Client: The target is a bacterial BrnT family toxin: MRLRYLDWDETIVKHIARHNITPNEVEEAFEGKHLVYKSRDGRYTLLGRSSAGRYLMIAFVVKVGIVHVITSRDMNRAEKKRYQ

My starting nanobody, numbered sequentially along its chain, is: QVQLQESGGGSVQAGGSLKLSCAASGRTSSINIMGWFRQAPGQDREFVATIFRSGLPVYADSVKGRFTISRDNAKNTGYLQMNSLKPEDTAVYYCAAGRGGWLSRPEGYDYWGQGTQVTVSS

Computed backbone of the complex, before any changes:
């Protein structure tokens, strides 16, 4: 999935910072090699990597063609296996 | 529209400090993020830092702990305090501004300054 638009909520920026994740790492994961699938709750999950090689899970929604990140964390073992 | 003018560039020895300024003029009400990118010869522009109108900053890993971004909304001016400078920080530094979207990509910024040279010698 190639997305032209993100819109960052500052609350979300602060939230992901608690996982030591920055918006630029999330943006790198969107731009690089990634796997996207739809979640049961109507959200999307992206599995991708930062430029430094960090394995990230990103939960987001799309409204009017704009991506809104909900949260991000490091991938767990099952997610890494699915990504590879 | 919006014009951005950088100042404060120059030459310093490694370990030194510089403070960059970016003055915005024109229709500045549309600016939500003000940021800095840098470009060394033969390389793509690299994200350095950006700051929301609220004052919330975002930094690239390479400058975190050494650089501090700030802004004065009343003056429509952004600042980048650069400490513990290294030769690898040598680049042309560009101020950029936009409404939001991508924070660490040039495509997220609508307005760009002309650039100011920073040179760090060993």
């Amino acid at each position: 999935m190639r997305l032209r638009y993100l819109d960052w909520d500052e609350t979300i920026v602060k939230h992901i910072a608690r996982h030591n994740i920055t918006p630029n790492e999330v943006e790198e994961a969107f731009e690089g090699k990634h796997l996207v699938y739809k979640s049961r709750d109507g959200r999307y999950t992206l599995l991708g990597r930062s430029s430094a090689g960090r394995y990230l899970m990103i939960a987001f929604v799309v409204k009017v063609g704009i991506v809104h990140v909900i949260t991000s964390r490091d991938m767990n073992r099952a997610e890494k296996k699915r990504y590879q | 529209q919006v014009q951005l003018q950088e100042s404060g560039g120059g030459s310093v020895q490694a370990g030194g400090s510089l403070k960059l300024s970016c003055a915005a003029s024109g229709r500045t009400s549309s600016i939500n993020i003000m940021g800095w990118f840098r470009q060394a010869p033969g390389q793509d522009r690299e994200f350095v830092a950006t700051i929301f109108r609220s004052g919330l900053p975002v930094y690239a890993d390479s400058v975190k702990g050494r650089f501090t971004i700030s802004r004065d909304n009343a003056k429509n001016t952004g600042y980048l305090q650069m400490n513990s400078l290294k030769p690898e920080d040598t680049a042309v530094y560009y101020c950029a501004a936009g409404r939001g979207g991508w924070l660490s990509r040039p495509e997220g910024y609508d307005y760009w300054g002309q650039g100011t040279q920073v040179t760090v010698s060993s």

Consultant: All the structures and binding outcomes here are computed predictions, not measurements.

Client: What's the verdict on Leu103→Ser with Ser104→Met in the binder's CDR3?

Consultant: Unfavourable, with weaker predicted binding. Leu103 rests against target Trp8 and Pro23, while Ser104 hydrogen-bonds to target Glu27. Ser103 instead bonds to the target's Leu6 backbone, Met104 only leans on Glu27, and the pose shifts. New bonds elsewhere apparently cannot replace the lost hydrophobic and polar anchors.

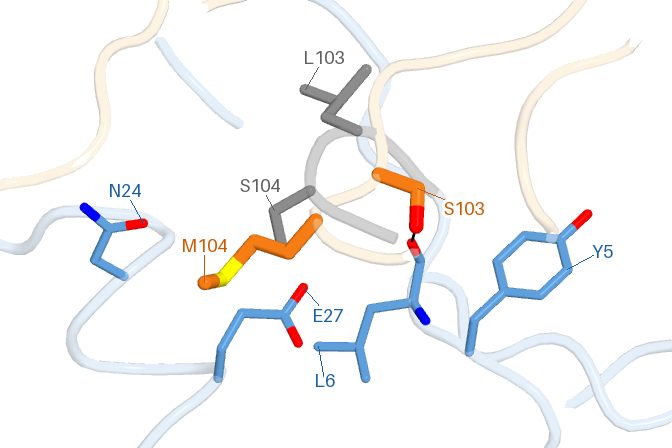
Leu103→Ser and Ser104→Met near target Leu6, Asn24 and Glu27, with the old binder overlaid on the new pose (old side chains gray, new orange, target blue). Only one of the repeated predictions is pictured each time, with dashes for its possible hydrogen bonds; only those that persist from model to model count as bonds in the text.

Client: I'm planning to introduce Val58→Phe in CDR2 with Leu103→Val. What happens to binding?

Consultant: Predicted binding decreases sharply. Both original side chains touch target Pro23. Enlarging one and shortening the other may spoil that fit, but the candidate has no reliable pose to check.

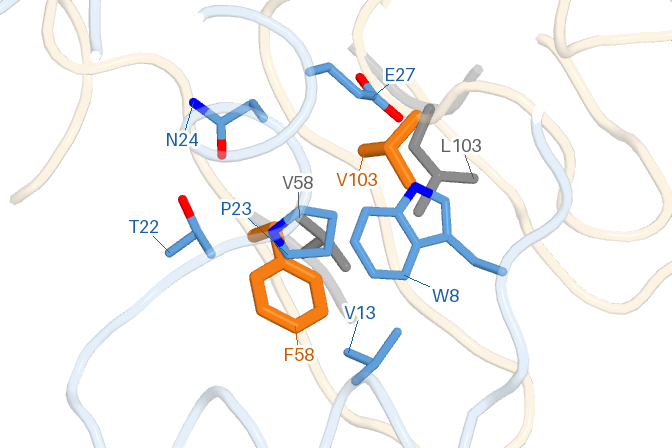
Val58→Phe and Leu103→Val near target Trp8 and Pro23.

Client: Should I prioritize Phe52→Leu in CDR2 with Arg105→Trp in CDR3?

Consultant: No, predicted binding falls steeply. Phe52 lies against target Glu10, and Arg105 forms a salt bridge with target Glu31, which tryptophan cannot make. The new placement is uncertain, so lost charge pairing is only a possible cause.

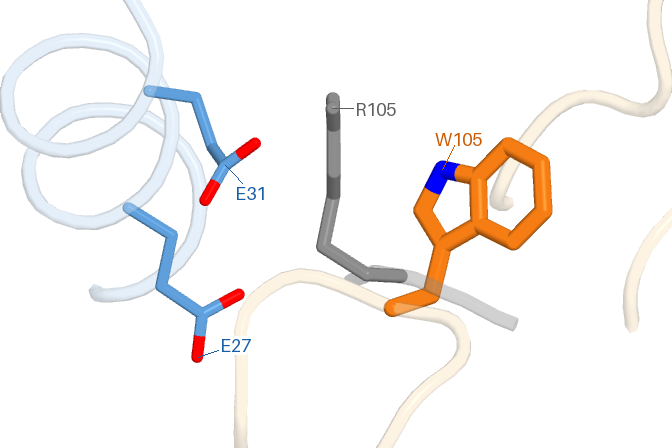
Arg105→Trp near target Glu27 and Glu31, overlaid on the earlier pose.

Client: Say whether Phe52→Tyr with Gly101→Ser hurts or helps binding.

Consultant: It hurts, in the prediction. Tyr52 keeps target Glu10 and adds Val13, while CDR3's Ser101, like glycine, only grazes the target from Leu6 to Trp8. These contacts don't explain the decline.

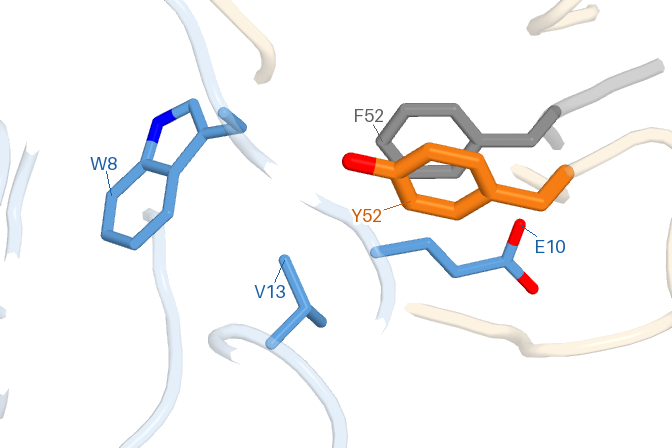
Phe52→Tyr near target Trp8, Glu10 and Val13.

Client: In which direction does Phe52→Arg with Val58→Ser push binding?

Consultant: Far downward, as modelled, with no dependable pose. Arginine might seem a good partner for target Glu10, but the pair replaces two hydrophobic side chains that cover Glu10 and Pro23, which may matter more.

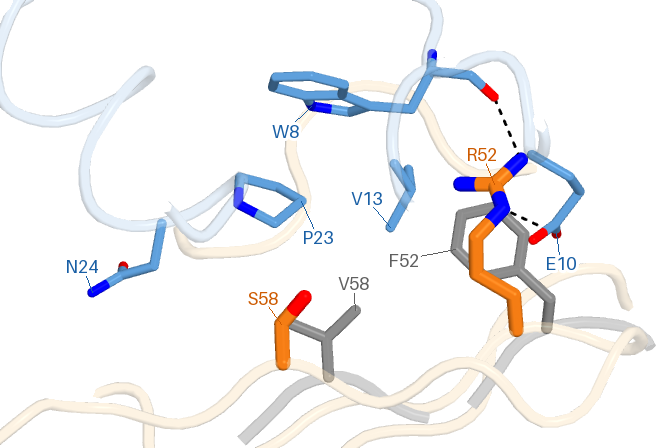
Phe52→Arg and Val58→Ser near target Glu10, Val13 and Pro23.

Client: Might the Gly101→Phe, Ser104→Arg candidate be expected to bind more poorly?

Consultant: Yes, poorer binding is expected. Phe101 reaches target Asp7 and Ile66, and Arg104 trades serine's side-chain hydrogen bond for salt bridges with target Glu27 and Glu31. The binder's framework Phe47 loses target Asn24, but the contacts give no clear reason for the drop.

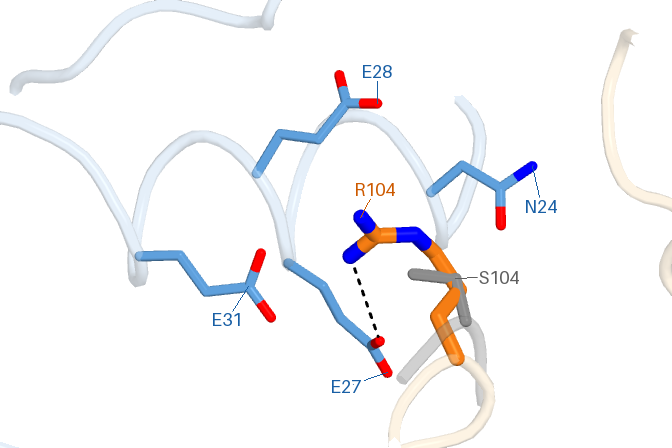
Ser104→Arg near target Asn24, Glu27 and Glu31.

Client: What's the verdict on Leu56→His in CDR2 with Ser104→Asn?

Consultant: Unfavourable: predicted binding weakens. Leu56 spans target Glu10, Val13 and Lys14, whereas histidine keeps only the last two. Asn104 bonds to both Asn24 and Glu27 on the target, so the polar gain does not rescue this pair.

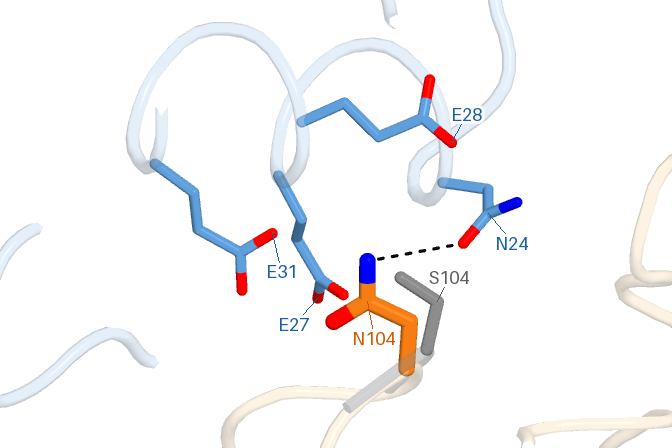
Ser104→Asn near target Asn24 and Glu27.

Client: Suppose I introduce Gly101→Val with Leu103→Val. What happens?

Consultant: Expected binding decreases greatly, and the placement becomes unreliable. Valine branches close to the backbone, so it could restrict the loop at 101, or fall short of target Trp8 and Pro23 at 103. The starting design remains the incumbent.

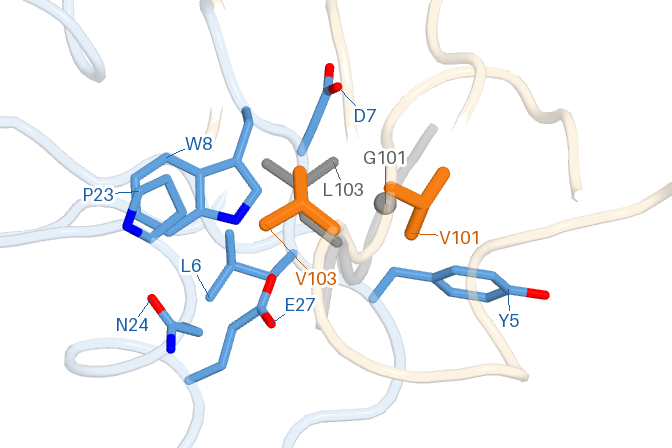
Gly101→Val and Leu103→Val near target Asp7, Trp8 and Pro23.

Client: Should I prioritize Ser104→Thr with Glu107→Gly, both in CDR3?

Consultant: Yes, predicted binding rises, and this becomes the incumbent. Thr104 keeps serine's bonds to target Glu27 and adds one to target Asn24, as does the binder's Arg105. Position 107 has no lasting contact either way, though removing an acid could suit this acidic surface. Neither mutation can take sole credit.

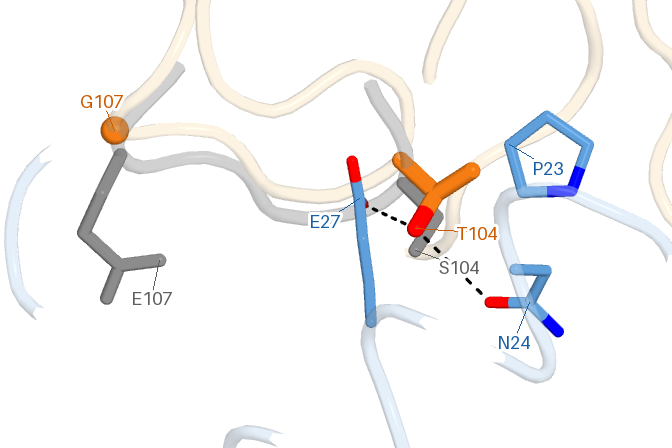
Ser104→Thr and Glu107→Gly, with target Pro23, Asn24 and Glu27.

Client: Does Trp102→Arg with Arg105→Gln hurt or help?

Consultant: It hurts predicted binding badly. CDR3's Trp102 bonds to the target's Arg4 backbone and nestles among Leu6, Glu27, Phe30 and Glu31; arginine there touches only Leu3. Gln105 gives up the Glu31 salt bridge and the Asn24 bond, merely brushing Glu27. Both losses probably contribute.

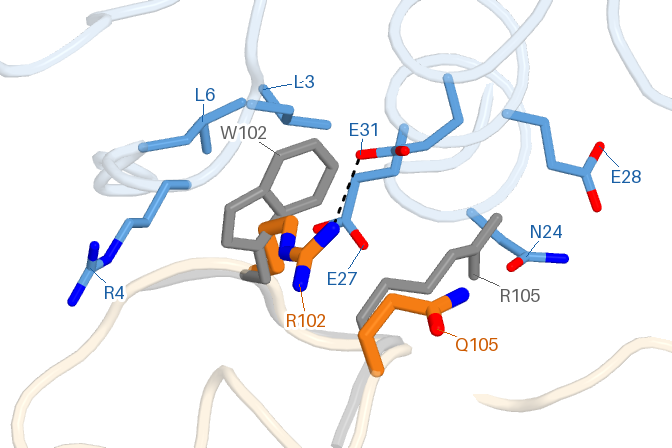
Trp102→Arg and Arg105→Gln near target Leu3, Leu6, Glu27 and Glu31.

Client: Which way does Phe52→Glu with Leu103→Phe push binding?

Consultant: Steeply downward in the prediction, without a trustworthy pose. Glutamate would put a like charge beside target Glu10, where the ring sat, and phenylalanine may be too bulky for leucine's place against target Trp8 and Pro23.

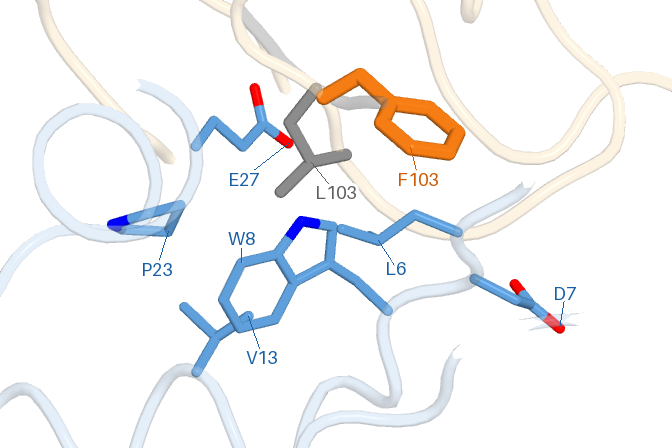
Leu103→Phe near target Trp8 and Pro23, overlaid on the earlier pose.

Client: Might Val58→Leu with Asp110→Ala bind more poorly?

Consultant: No, it is predicted to bind better, and both mutations join the incumbent. Leu58 touches target Pro23 just as valine does, and CDR3's position 110 stays out of steady contact. The contacts don't explain the gain; a snugger fit or less negative charge might.

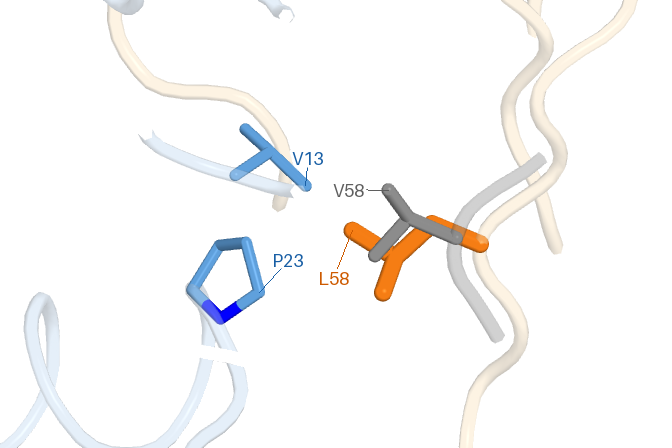
Val58→Leu near target Val13 and Pro23.

Client: What's the verdict on Leu56→Tyr with Gly100→Thr?

Consultant: Favourable: modelled binding improves, giving a new incumbent. Tyr56 keeps only target Lys14, but the binder's Leu58 now reaches Val13. In CDR3, Thr100 exchanges glycine's backbone bond with target Trp8 for a hydrogen bond and close contact with Asp7. The binder's Trp102 also gains a backbone bond to Leu6, and Arg105 a salt bridge to Glu27, so the benefit may be spread across both loops.

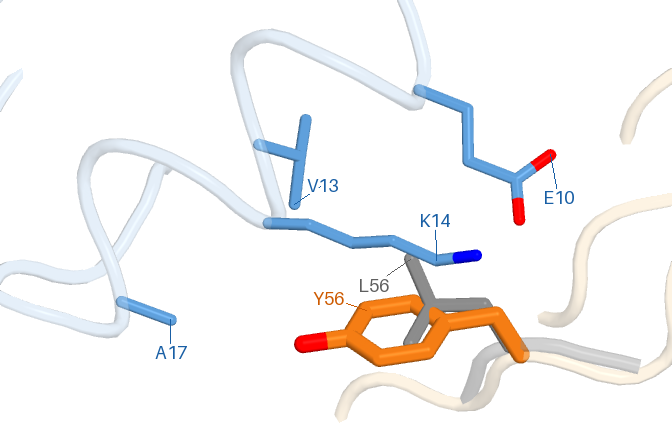
Leu56→Tyr near target Val13, Lys14 and Ala17.

Client: I'm planning Tyr56→Thr with Leu58→Phe. What happens to binding?

Consultant: Predicted binding decreases markedly. Thr56 hydrogen-bonds to target Glu10 and Lys14, while Phe58 keeps Pro23 but swaps Val13 for Thr22. Hydrophobic cover of the target's helix may be worth more than those new bonds.

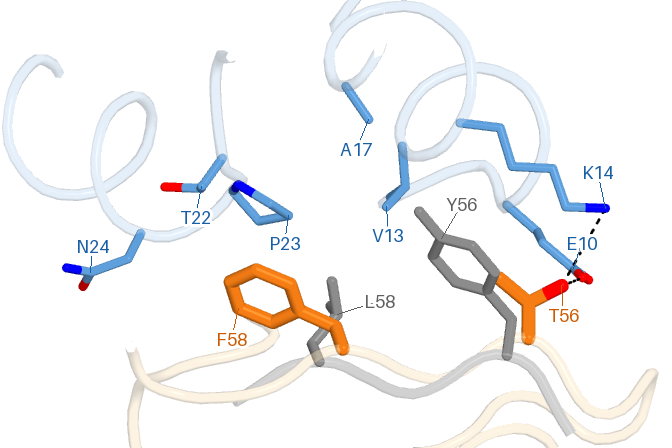
Tyr56→Thr and Leu58→Phe near target Glu10, Val13, Lys14, Thr22 and Pro23.

Client: Should I prioritize Phe52→Asn with Arg105→Thr?

Consultant: No, expected binding falls a long way, and the pose is uncertain. The pair removes the ring against target Glu10 and the charge that bridges target Glu27 and Glu31. Short, neutral side chains probably replace neither.

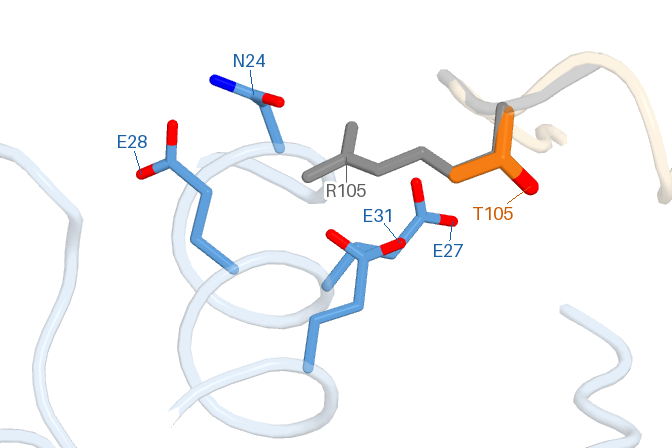
Arg105→Thr near target Asn24, Glu27 and Glu31, overlaid on the earlier pose.

Client: Say whether Thr100→Gly with Thr104→Gly hurts or helps.

Consultant: It hurts considerably, as computed. Gly100 regains its backbone bond to target Trp8 but loses Asp7. Gly104 keeps only the backbone bond to target Glu27, and the binder's Trp102 loses its backbone bond to Leu6. The threonines plausibly steady the loop as well as supplying hydroxyls.

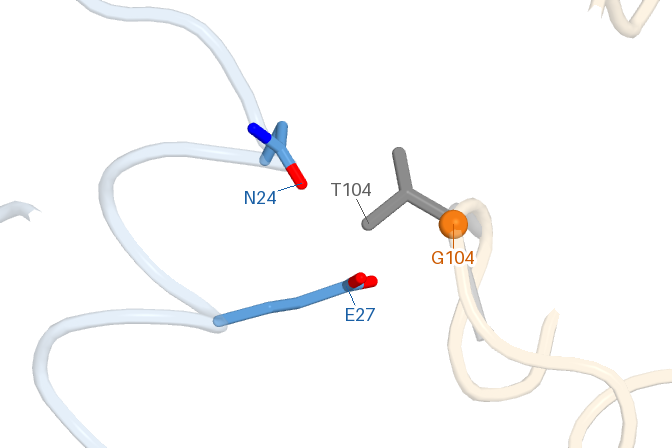
Thr104→Gly near target Asn24 and Glu27.

Client: In which direction does Phe52→Lys with Leu103→Val push binding?

Consultant: Strongly downward, by prediction, with no credible pose. Lysine could pair with target Glu10, but it lacks the ring's flat surface, and valine offers less reach toward target Trp8 and Pro23. The incumbent stays.

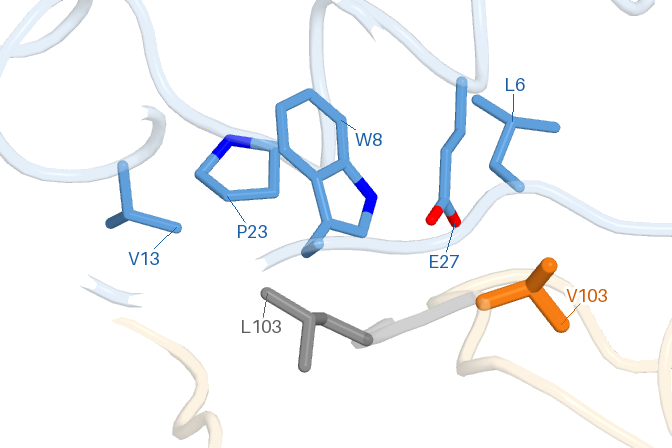
Leu103→Val near target Trp8, Pro23 and Glu27.

Client: Which design is best overall?

Consultant: The one carrying Leu56→Tyr, Val58→Leu, Gly100→Thr, Ser104→Thr, Glu107→Gly and Asp110→Ala. It is predicted to bind far better than the start, with a confidently modelled interface: QVQLQESGGGSVQAGGSLKLSCAASGRTSSINIMGWFRQAPGQDREFVATIFRSGYPLYADSVKGRFTISRDNAKNTGYLQMNSLKPEDTAVYYCAAGRTGWLTRPGGYAYWGQGTQVTVSS

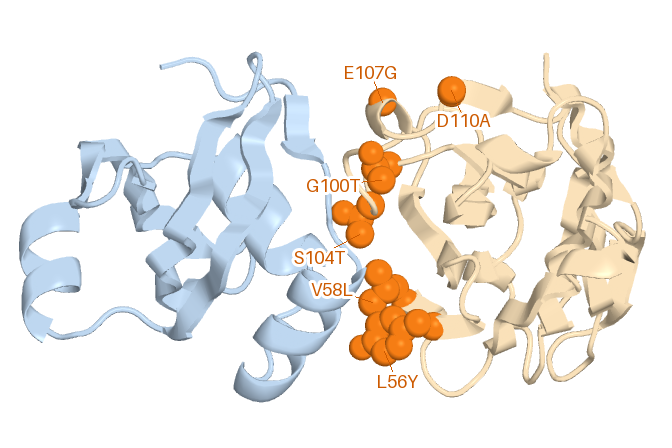
The final complex, with the target pale blue, the binder pale orange and side chains that differ from the start as orange spheres.

Client: What does this target want from a binder?

Consultant: The predictions favor a hydrophobic centre in CDR3 with polar partners on either side. Binder Trp102 fits among target Leu6, Glu27 and Phe30, and Leu103 covers Trp8 and Pro23. Small hydroxyl side chains suit the flanks, Thr100 for target Asp7 and Thr104 for Asn24 and Glu27, while Arg105 supplies positive charge for Glu27 and Glu31.

In CDR2, they favor Phe52 and the hydrogen-bonding Ser54 at target Glu10, Tyr56 against Lys14, and a medium aliphatic side chain, Leu58, over Val13 and Pro23. Dropping the acids at binder positions 107 and 110 also accompanies predicted gains.

They disfavor replacing the binder's Phe52, Gly101, Trp102, Leu103 or Arg105, putting phenylalanine at 58, or using a long side chain at 104. Extra hydrogen bonds or salt bridges are no guarantee of improvement. Since every mutation comes paired with another, these preferences are inferences about each position.